# Reviewing a minibinder against a bacterial YjbQ family protein

The target is a bacterial protein of the YjbQ family, and the sequence used here may be one domain of it.

Target sequence: MVRYLEIRSRAKAEFIDITSMVREQVRGSGVTCGICHIFVLHTTAGLTINEGADPAVQRDILTYLDRLVPRDPYFTHKEGNSDAHIKSTLTGTSLTVFFNEGKLLLGTWQSIYLCEFDGPRQRKVALKIVSC

Starting binder, 74 residues: GLFKYAKQAKILVNAAEKAKDKKAALKKAFKILDRLAEEFEEDEDLTGEEEEIEKAELRAYKRALVKMYEKANQ

The two are predicted to dock like this:
Amino acid sequence: MVRYLEIRSRAKAEFIDITSMVREQVRGSGVTCGICHIFVLHTTAGLTINEGADPAVQRDILTYLDRLVPRDPYFTHKEGNSDAHIKSTLTGTSLTVFFNEGKLLLGTWQSIYLCEFDGPRQRKVALKIVSC
Amino acid sequence: GLFKYAKQAKILVNAAEKAKDKKAALKKAFKILDRLAEEFEEDEDLTGEEEEIEKAELRAYKRALVKMYEKANQ
Repeated sequence: MVRYLEIRSRAKAEFIDITSMVREQVRGSGVTCGICHIFVLHTTAGLTINEGADPAVQRDILTYLDRLVPRDPYFTHKEGNSDAHIKSTLTGTSLTVFFNEGKLLLGTWQSIYLCEFDGPRQRKVALKIVSC
Repeated sequence: GLFKYAKQAKILVNAAEKAKDKKAALKKAFKILDRLAEEFEEDEDLTGEEEEIEKAELRAYKRALVKMYEKANQ
């Protein structure tokens, strides 16, 4: 059974903490132990697990990605957002999170992030919950 | 007892706030907080909503230390 999250981004580039939304879906599934596969259904957004306690980390990642992948006049994509597509490719679009008794197996500082690279936009994330 | 790691983190933050040498105190505070987080993660007696609340409190105390660190570097 596939579950969906609807997430609105508010900036061109931002990390959105979706950890609570994922936890709610796992708890609502009735599955007590297993794997949650998470998949972003877009080519200009990504998923990552990274620090959630210090906002400087997300800011530094986004700042460095802008330096690594600047807009380039030689890009040929008609929409002009190849930088966002590349950032999505570099970040990746899926995650796997283990859980037991409704508790996501995340370290104390870890959060699950939707990485927006071409916002503001409405984004859709799919969850597949597989029991032990 | 209940929320023992968050209580220890609160003491740590308060001590760092009062310290004369802020940079030294914060460096030590971040290391101790990482150790508390490891102990929290390994504590198998923690379950449910209370664990999530304590995790959120630990993250808030880390944000407080980060804010002090930023002020110390101005």

The site centers on two target loops, one carrying G107, T108 and W109, the other G52, A53 and D54, along with neighboring strand residues. The binder meets them with helices 2 and 3.

All structures here are computed models, so every outcome is a prediction and none is a measurement. Each round mutates the best design so far, called the parent sequence, and is compared with it.

## Round 1: E to D at position 41, G to A at position 48

This pair ranks better and gives the new parent sequence. On binder helix 2, the shorter D41 keeps the packing against target G107 and T108 and the hydrogen bonds to T108. On helix 3, A48 adds contact with target K103, which trades its salt bridge to binder E51 for a hydrogen bond to the binder's L46 backbone. Alanine may also steady the helix, but neither mutation is tested alone.

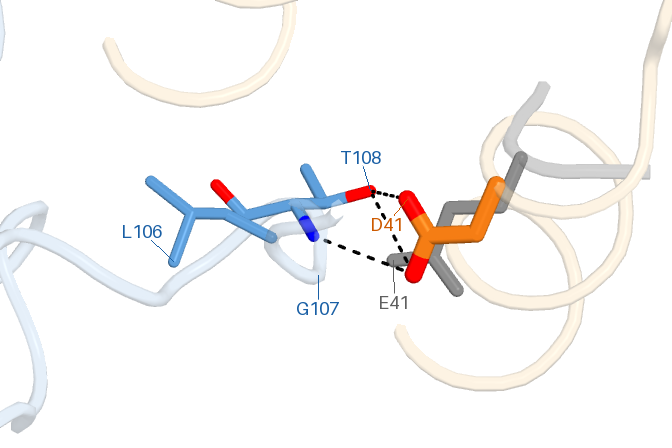
E to D at position 41 beside target L106, G107 and T108, with the old side chain gray, the new one orange and target residues blue. These views use one predicted model apiece and draw its polar contacts as dashes; the text follows the consensus of the predictions, so the two can differ.

## Round 2: K to R at position 55, R to D at position 59, R to G at position 63

Predicted binding is far weaker with these helix 3 mutations, and they are dropped. The variant has no reliable placement on the target. In the parent sequence, R59 hydrogen-bonds to target S111 and the backbone of T108 and Q110. A short acid probably cannot replace that long donor, though glycine at 63 also removes a side chain that meets target A53.

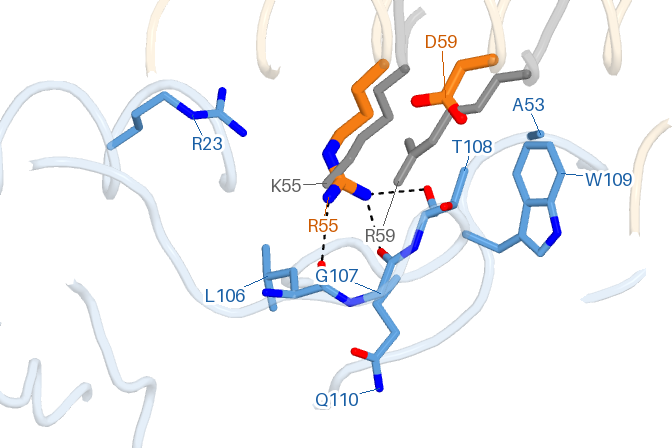
R to D at position 59 and K to R at position 55, near target R23, A53 and L106 through Q110.

## Round 3: A to H at position 37, D to I at position 41

The helix 2 variant ranks far worse, so the parent sequence stays. Binder A37 normally sits against target T108 and W109, where histidine may not fit, and an isoleucine side chain cannot make D41's hydrogen bonds. Both explanations are inferences, since the model cannot dock the variant with confidence.

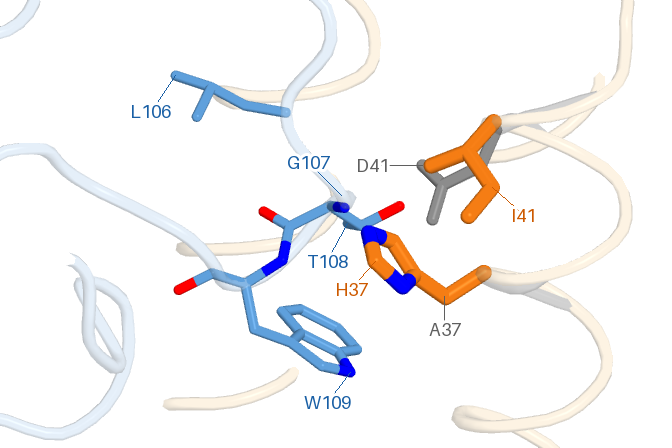
D to I at position 41 and A to H at position 37, laid onto the parent's pose beside target L106 through W109.

## Round 4: E to R at position 51, R to K at position 59

The result is a poorer predicted binder and is set aside. Its bound arrangement is uncertain. In the parent sequence, binder E51 only grazes target K103, whereas R59 touches both target loops. That makes lysine the likelier cause: it keeps the charge but lacks the flat guanidinium group that can donate hydrogen bonds in several directions.

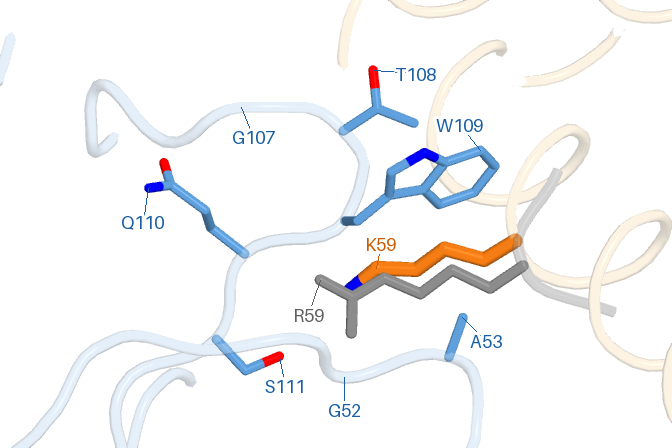
R to K at position 59 among target G52, A53 and G107 through S111.

## Round 5: L to Y at position 33, D to M at position 34

Together these helix 2 mutations are predicted to be very harmful, and neither is kept. Both original residues engage target W109, L33 by packing and D34 by a hydrogen bond. No dependable complex emerges, perhaps because tyrosine crowds the indole ring or because methionine is a poor substitute for an acidic acceptor.

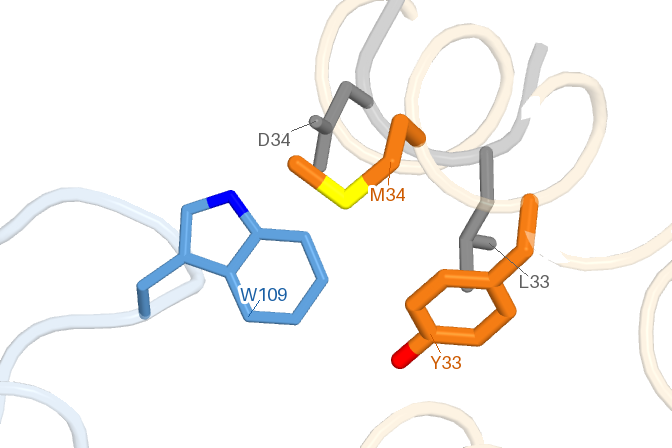
L to Y at position 33 and D to M at position 34, next to target W109.

## Round 6: F to L at position 40

This single helix 2 mutation makes a better predicted binder and is carried forward. Leucine, like phenylalanine, only brushes target T108. The gains appear on binder helix 3, where K55 now hydrogen-bonds to the backbone of target L106 and L58 reaches target W109. The smaller side chain may let the helices settle more closely around the loop.

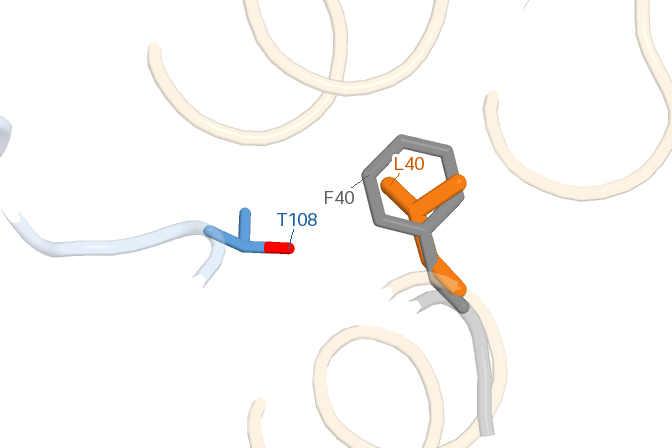
F to L at position 40 near target T108.

## Round 7: L to I at position 33, R to Q at position 63, Y to R at position 69

Predicted binding is stronger, and all three enter the parent sequence. Binder I33 still lies against target W109, and Q63 makes firmer contact with target A53. Late in helix 3, R69 forms a salt bridge with target D54, where tyrosine had no steady partner. Binder E52 also switches its salt bridge from target R23 to K103. The new charge pairs plausibly help, but no mutation can be credited alone.

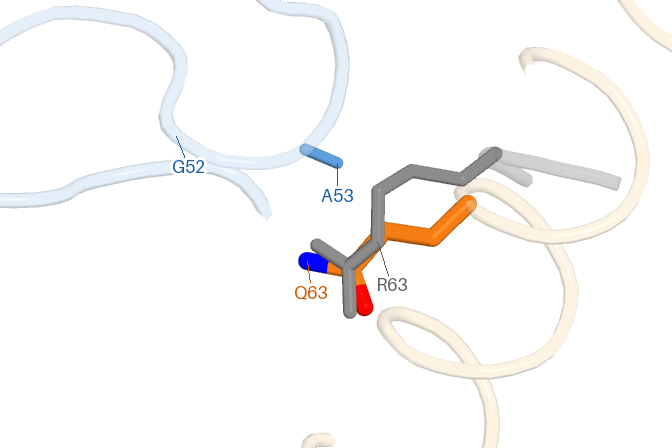
R to Q at position 63 beside target G52 and A53.

## Round 8: A to Y at position 37, R to T at position 59

This variant ranks far worse and is discarded. The model finds no convincing way to seat it. Tyrosine puts a large ring where alanine fits against target T108 and W109, while threonine is probably too short for R59's hydrogen bonds to the target backbone. Either could account for the loss.

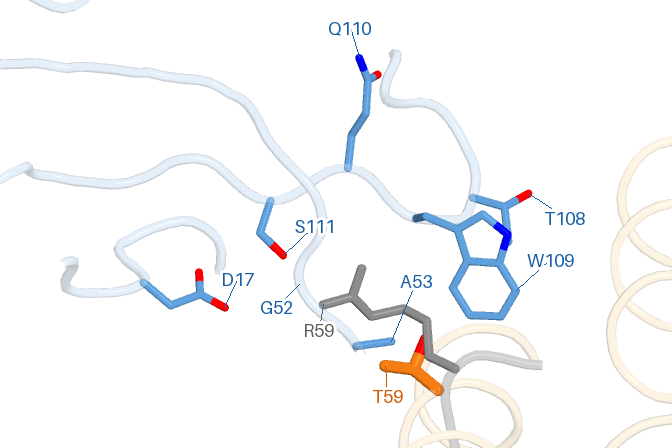
R to T at position 59 with target D17, G52, A53 and T108 through S111.

## Round 9: I to L at position 33, D to L at position 34, D to Y at position 41

Predicted binding is much weaker, leaving the parent sequence unchanged. With no trustworthy pose, the earlier contacts are the only guide. Leucine already served at 33 in the starting design, so suspicion falls on the two lost aspartates, which hydrogen-bond to target W109 and T108. Added hydrophobic bulk seems a poor exchange for those bonds.

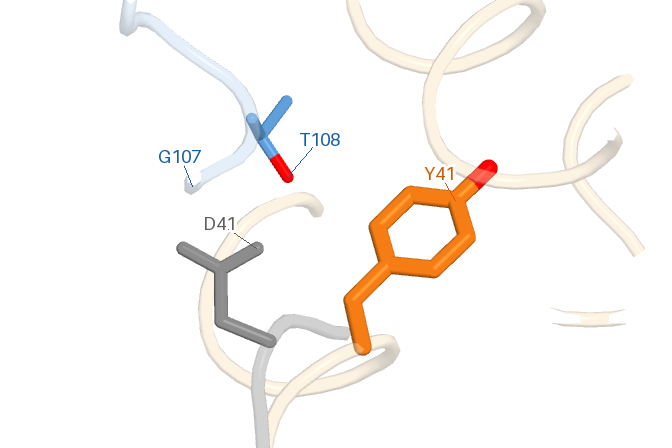
D to Y at position 41, overlaid on the parent's pose by target G107 and T108.

## Round 10: R to E at position 59

On its own, this charge reversal is predicted to be very harmful, and it is rejected. The binder loses its well-defined placement. R59 rests against target G52 and W109 and hydrogen-bonds to S111 and the backbone of T108, W109 and Q110. Glutamate would probably face backbone oxygens with no hydrogen to donate.

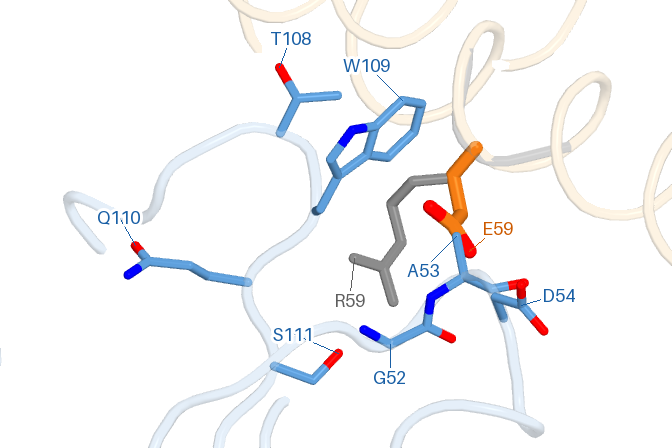
R to E at position 59, laid onto the parent's pose among target G52 through D54 and T108 through S111.

## Round 11: D to P at position 41, A to L at position 48, R to E at position 69

The triple mutant is a far poorer predicted binder and goes no further. It cannot be placed reliably. Proline removes the side chain that hydrogen-bonds to target T108 and may distort helix 2, while E69 would put like charges together at target D54. Binder A48 only skims target E101 and K103, and leucine's effect there cannot be separated out.

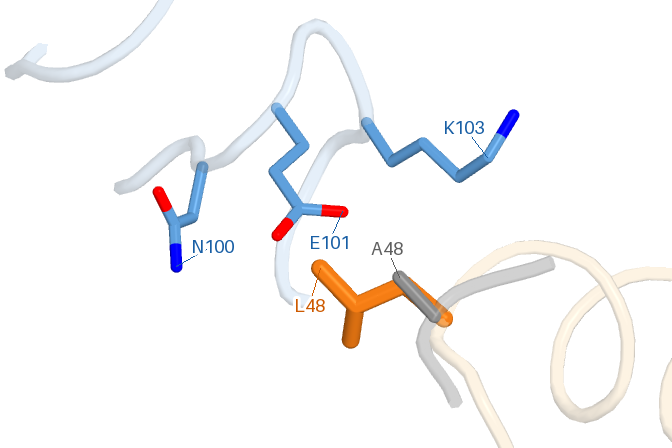
A to L at position 48 near target N100, E101 and K103.

## Round 12: K to L at position 62, Q to H at position 63

These helix 3 mutations rank far worse and are not retained. Binder L62 still contacts target A53 and W109 but cannot form lysine's salt bridge with target E51, and H63 hardly reaches A53. Binder E52 also loses its salt bridge to target K103, and R59 its hydrogen bond to the target W109 backbone. Packing alone appears insufficient at 62, although histidine may share the blame.

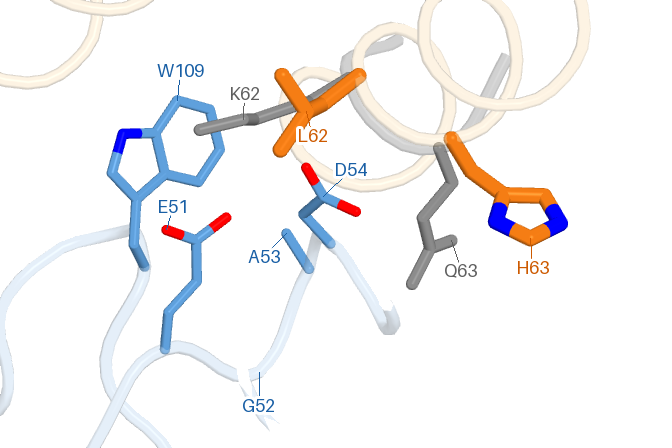
K to L at position 62 and Q to H at position 63, with target E51 through D54 and W109.

## Round 13: A to V at position 37, R to K at position 59, R to Y at position 69

Predicted binding is far weaker, and the parent sequence stands. No clear bound pose is found. Lysine at 59 again accompanies a loss, as in round 4. In addition, branched valine may crowd target T108 and W109, and returning to tyrosine at 69 gives up the salt bridge with target D54.

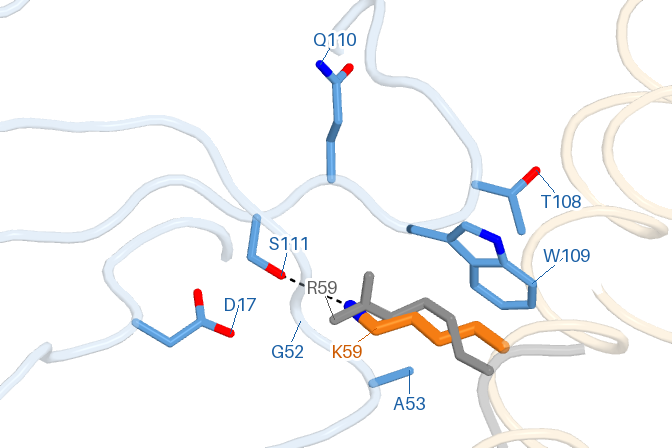
R to K at position 59 beside target D17, G52, A53 and T108 through S111.

## Round 14: K to H at position 55, Q to L at position 63

A much poorer predicted binder results, and both mutations are dropped. Binder H55 stays against target T108 but loses the hydrogen bond to the L106 backbone, while L63 makes only glancing contact with target A53 and P55. Target K103 switches its salt bridge from binder E52 to binder E51, and R59 loses its bond to the target W109 backbone. A new backbone hydrogen bond from binder A37 to target T108 apparently does not compensate.

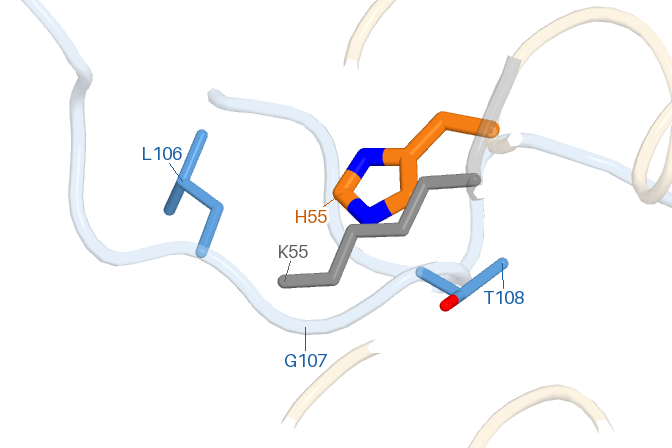
K to H at position 55 next to target L106, G107 and T108.

## Round 15: E to D at position 49, K to Q at position 55

This helix 3 pair is predicted to be helpful and joins the parent sequence. Binder D49 gains a salt bridge with target K103, where E49 had no steady contact. Q55 preserves both the packing against target T108 and the hydrogen bond to the L106 backbone. Position 55 therefore seems to need a suitably placed donor more than a positive charge.

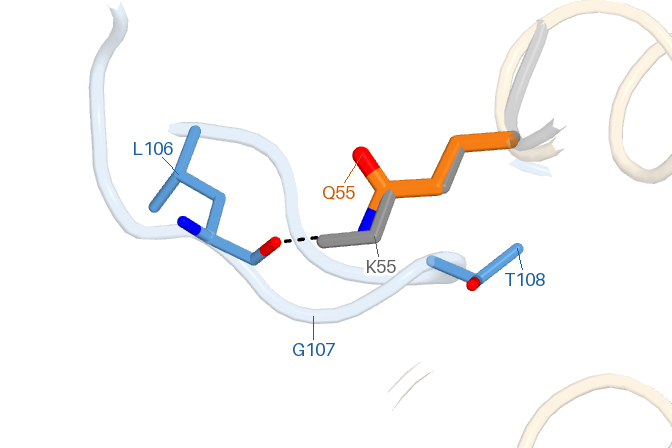
K to Q at position 55 next to target L106, G107 and T108.

## Round 16: D to L at position 34, L to Y at position 40, K to A at position 62

The combination ranks far worse and is abandoned. Its docking is unresolved. It removes D34's hydrogen bond to target W109 and K62's salt bridge to target E51, probably loosening the hold of both helices. Tyrosine also restores an aromatic ring at 40, where round 6 favors leucine over phenylalanine.

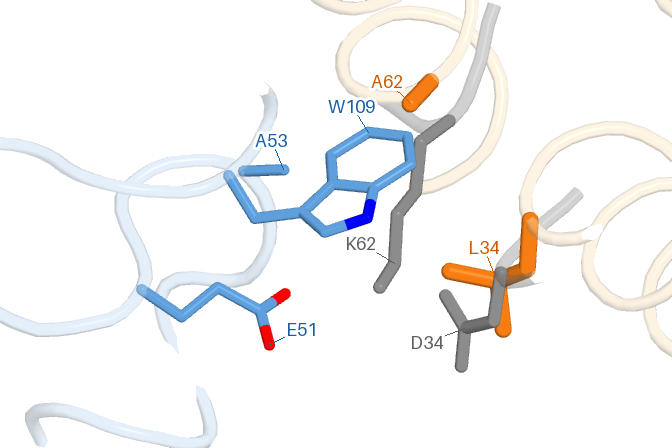
K to A at position 62 and D to L at position 34, with target E51, A53 and W109.

## Round 17: L to G at position 2, E to R at position 51

The variant ranks better and becomes the parent sequence. Neither binder position, 2 in a loop or 51 in helix 3, has a steady target contact before or after, so the contacts do not explain the gain. Arginine's acceptance at 51 does support the inference that lysine at 59 causes the loss in round 4.

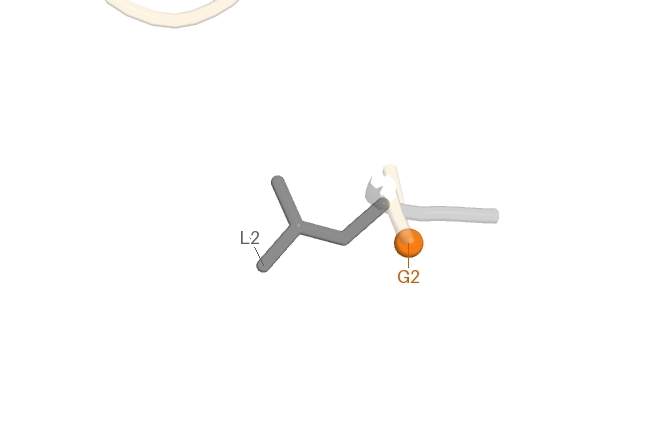
L to G at position 2, with no target residue close enough to draw.

## Round 18: D to I at position 49, R to E at position 59

These mutations are predicted to be strongly harmful and are left behind. The model settles on no credible complex. Isoleucine cannot keep D49's salt bridge with target K103, but glutamate at 59 already causes a large loss alone in round 10, so little can be learned about position 49.

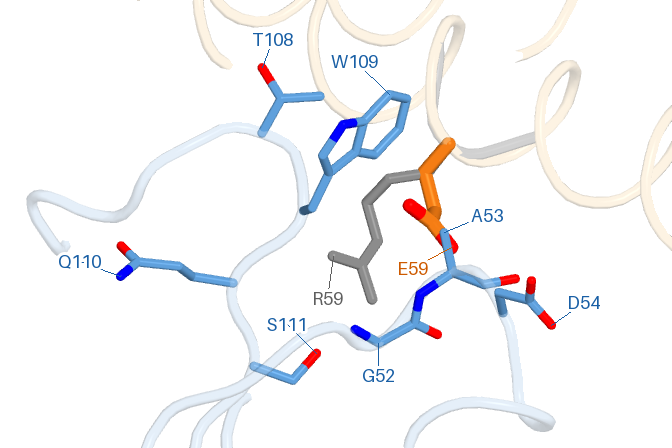
R to E at position 59, overlaid on the parent's pose near target G52 through D54 and T108 through S111.

## Round 19: A to N at position 37, R to K at position 69

Predicted binding is much weaker, so the parent sequence is retained. The variant's position on the target is uncertain. Lysine could in principle still pair with target D54, which makes asparagine against target T108 and W109 the stronger suspect. Every larger residue tried at 37 accompanies a large loss, though always alongside other mutations.

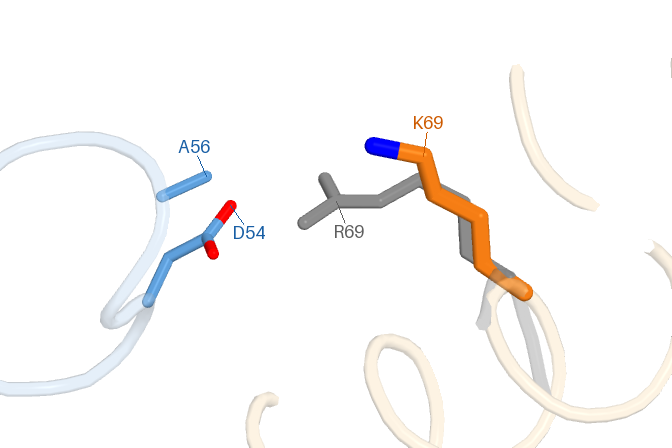
R to K at position 69, laid onto the parent's pose by target D54 and A56.

## The final design

The best design comes from round 17 and ranks far better than the start, with a confidently predicted interface. It carries G2, I33, L40, D41, A48, D49, R51, Q55, Q63 and R69, gathered in rounds 1, 6, 7, 15 and 17.

Final sequence: GGFKYAKQAKILVNAAEKAKDKKAALKKAFKIIDRLAEELDEDEDLTADEREIEQAELRAYKQALVKMREKANQ

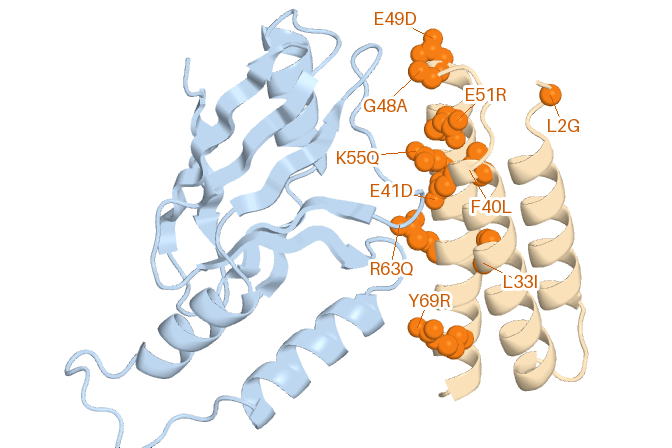
The whole final complex, with the target pale blue, the binder pale orange and side chains that differ from the start as orange spheres.

## What this target wants from a binder

The predictions favor two helices gripping the target loop from L106 to W109. The clearest preference is arginine at binder position 59, hydrogen-bonding to that loop's backbone and to target S111. Every variant with D, E, T or K there ranks worse.

On helix 2, the favored pattern is an aliphatic residue at 33 and aspartate at 34 for target W109, a small alanine at 37, leucine at 40, and an acid at 41 for target T108. On helix 3, it is acids at 49 and 52 for target K103, a flexible donor such as glutamine at 55, and leucine at 58 against target T108 and W109. Farther along, binder K62 and R69 pair with target E51 and D54, while binder Q63 and V66 rest against target A53 and D54.

The predictions argue against replacing R59, enlarging A37, or exchanging the polar groups at 34, 41 and 62 for hydrophobic ones. Only positions 40 and 59 are tested by single mutations, so the other preferences rest on combined mutations and modeled contacts and are less certain.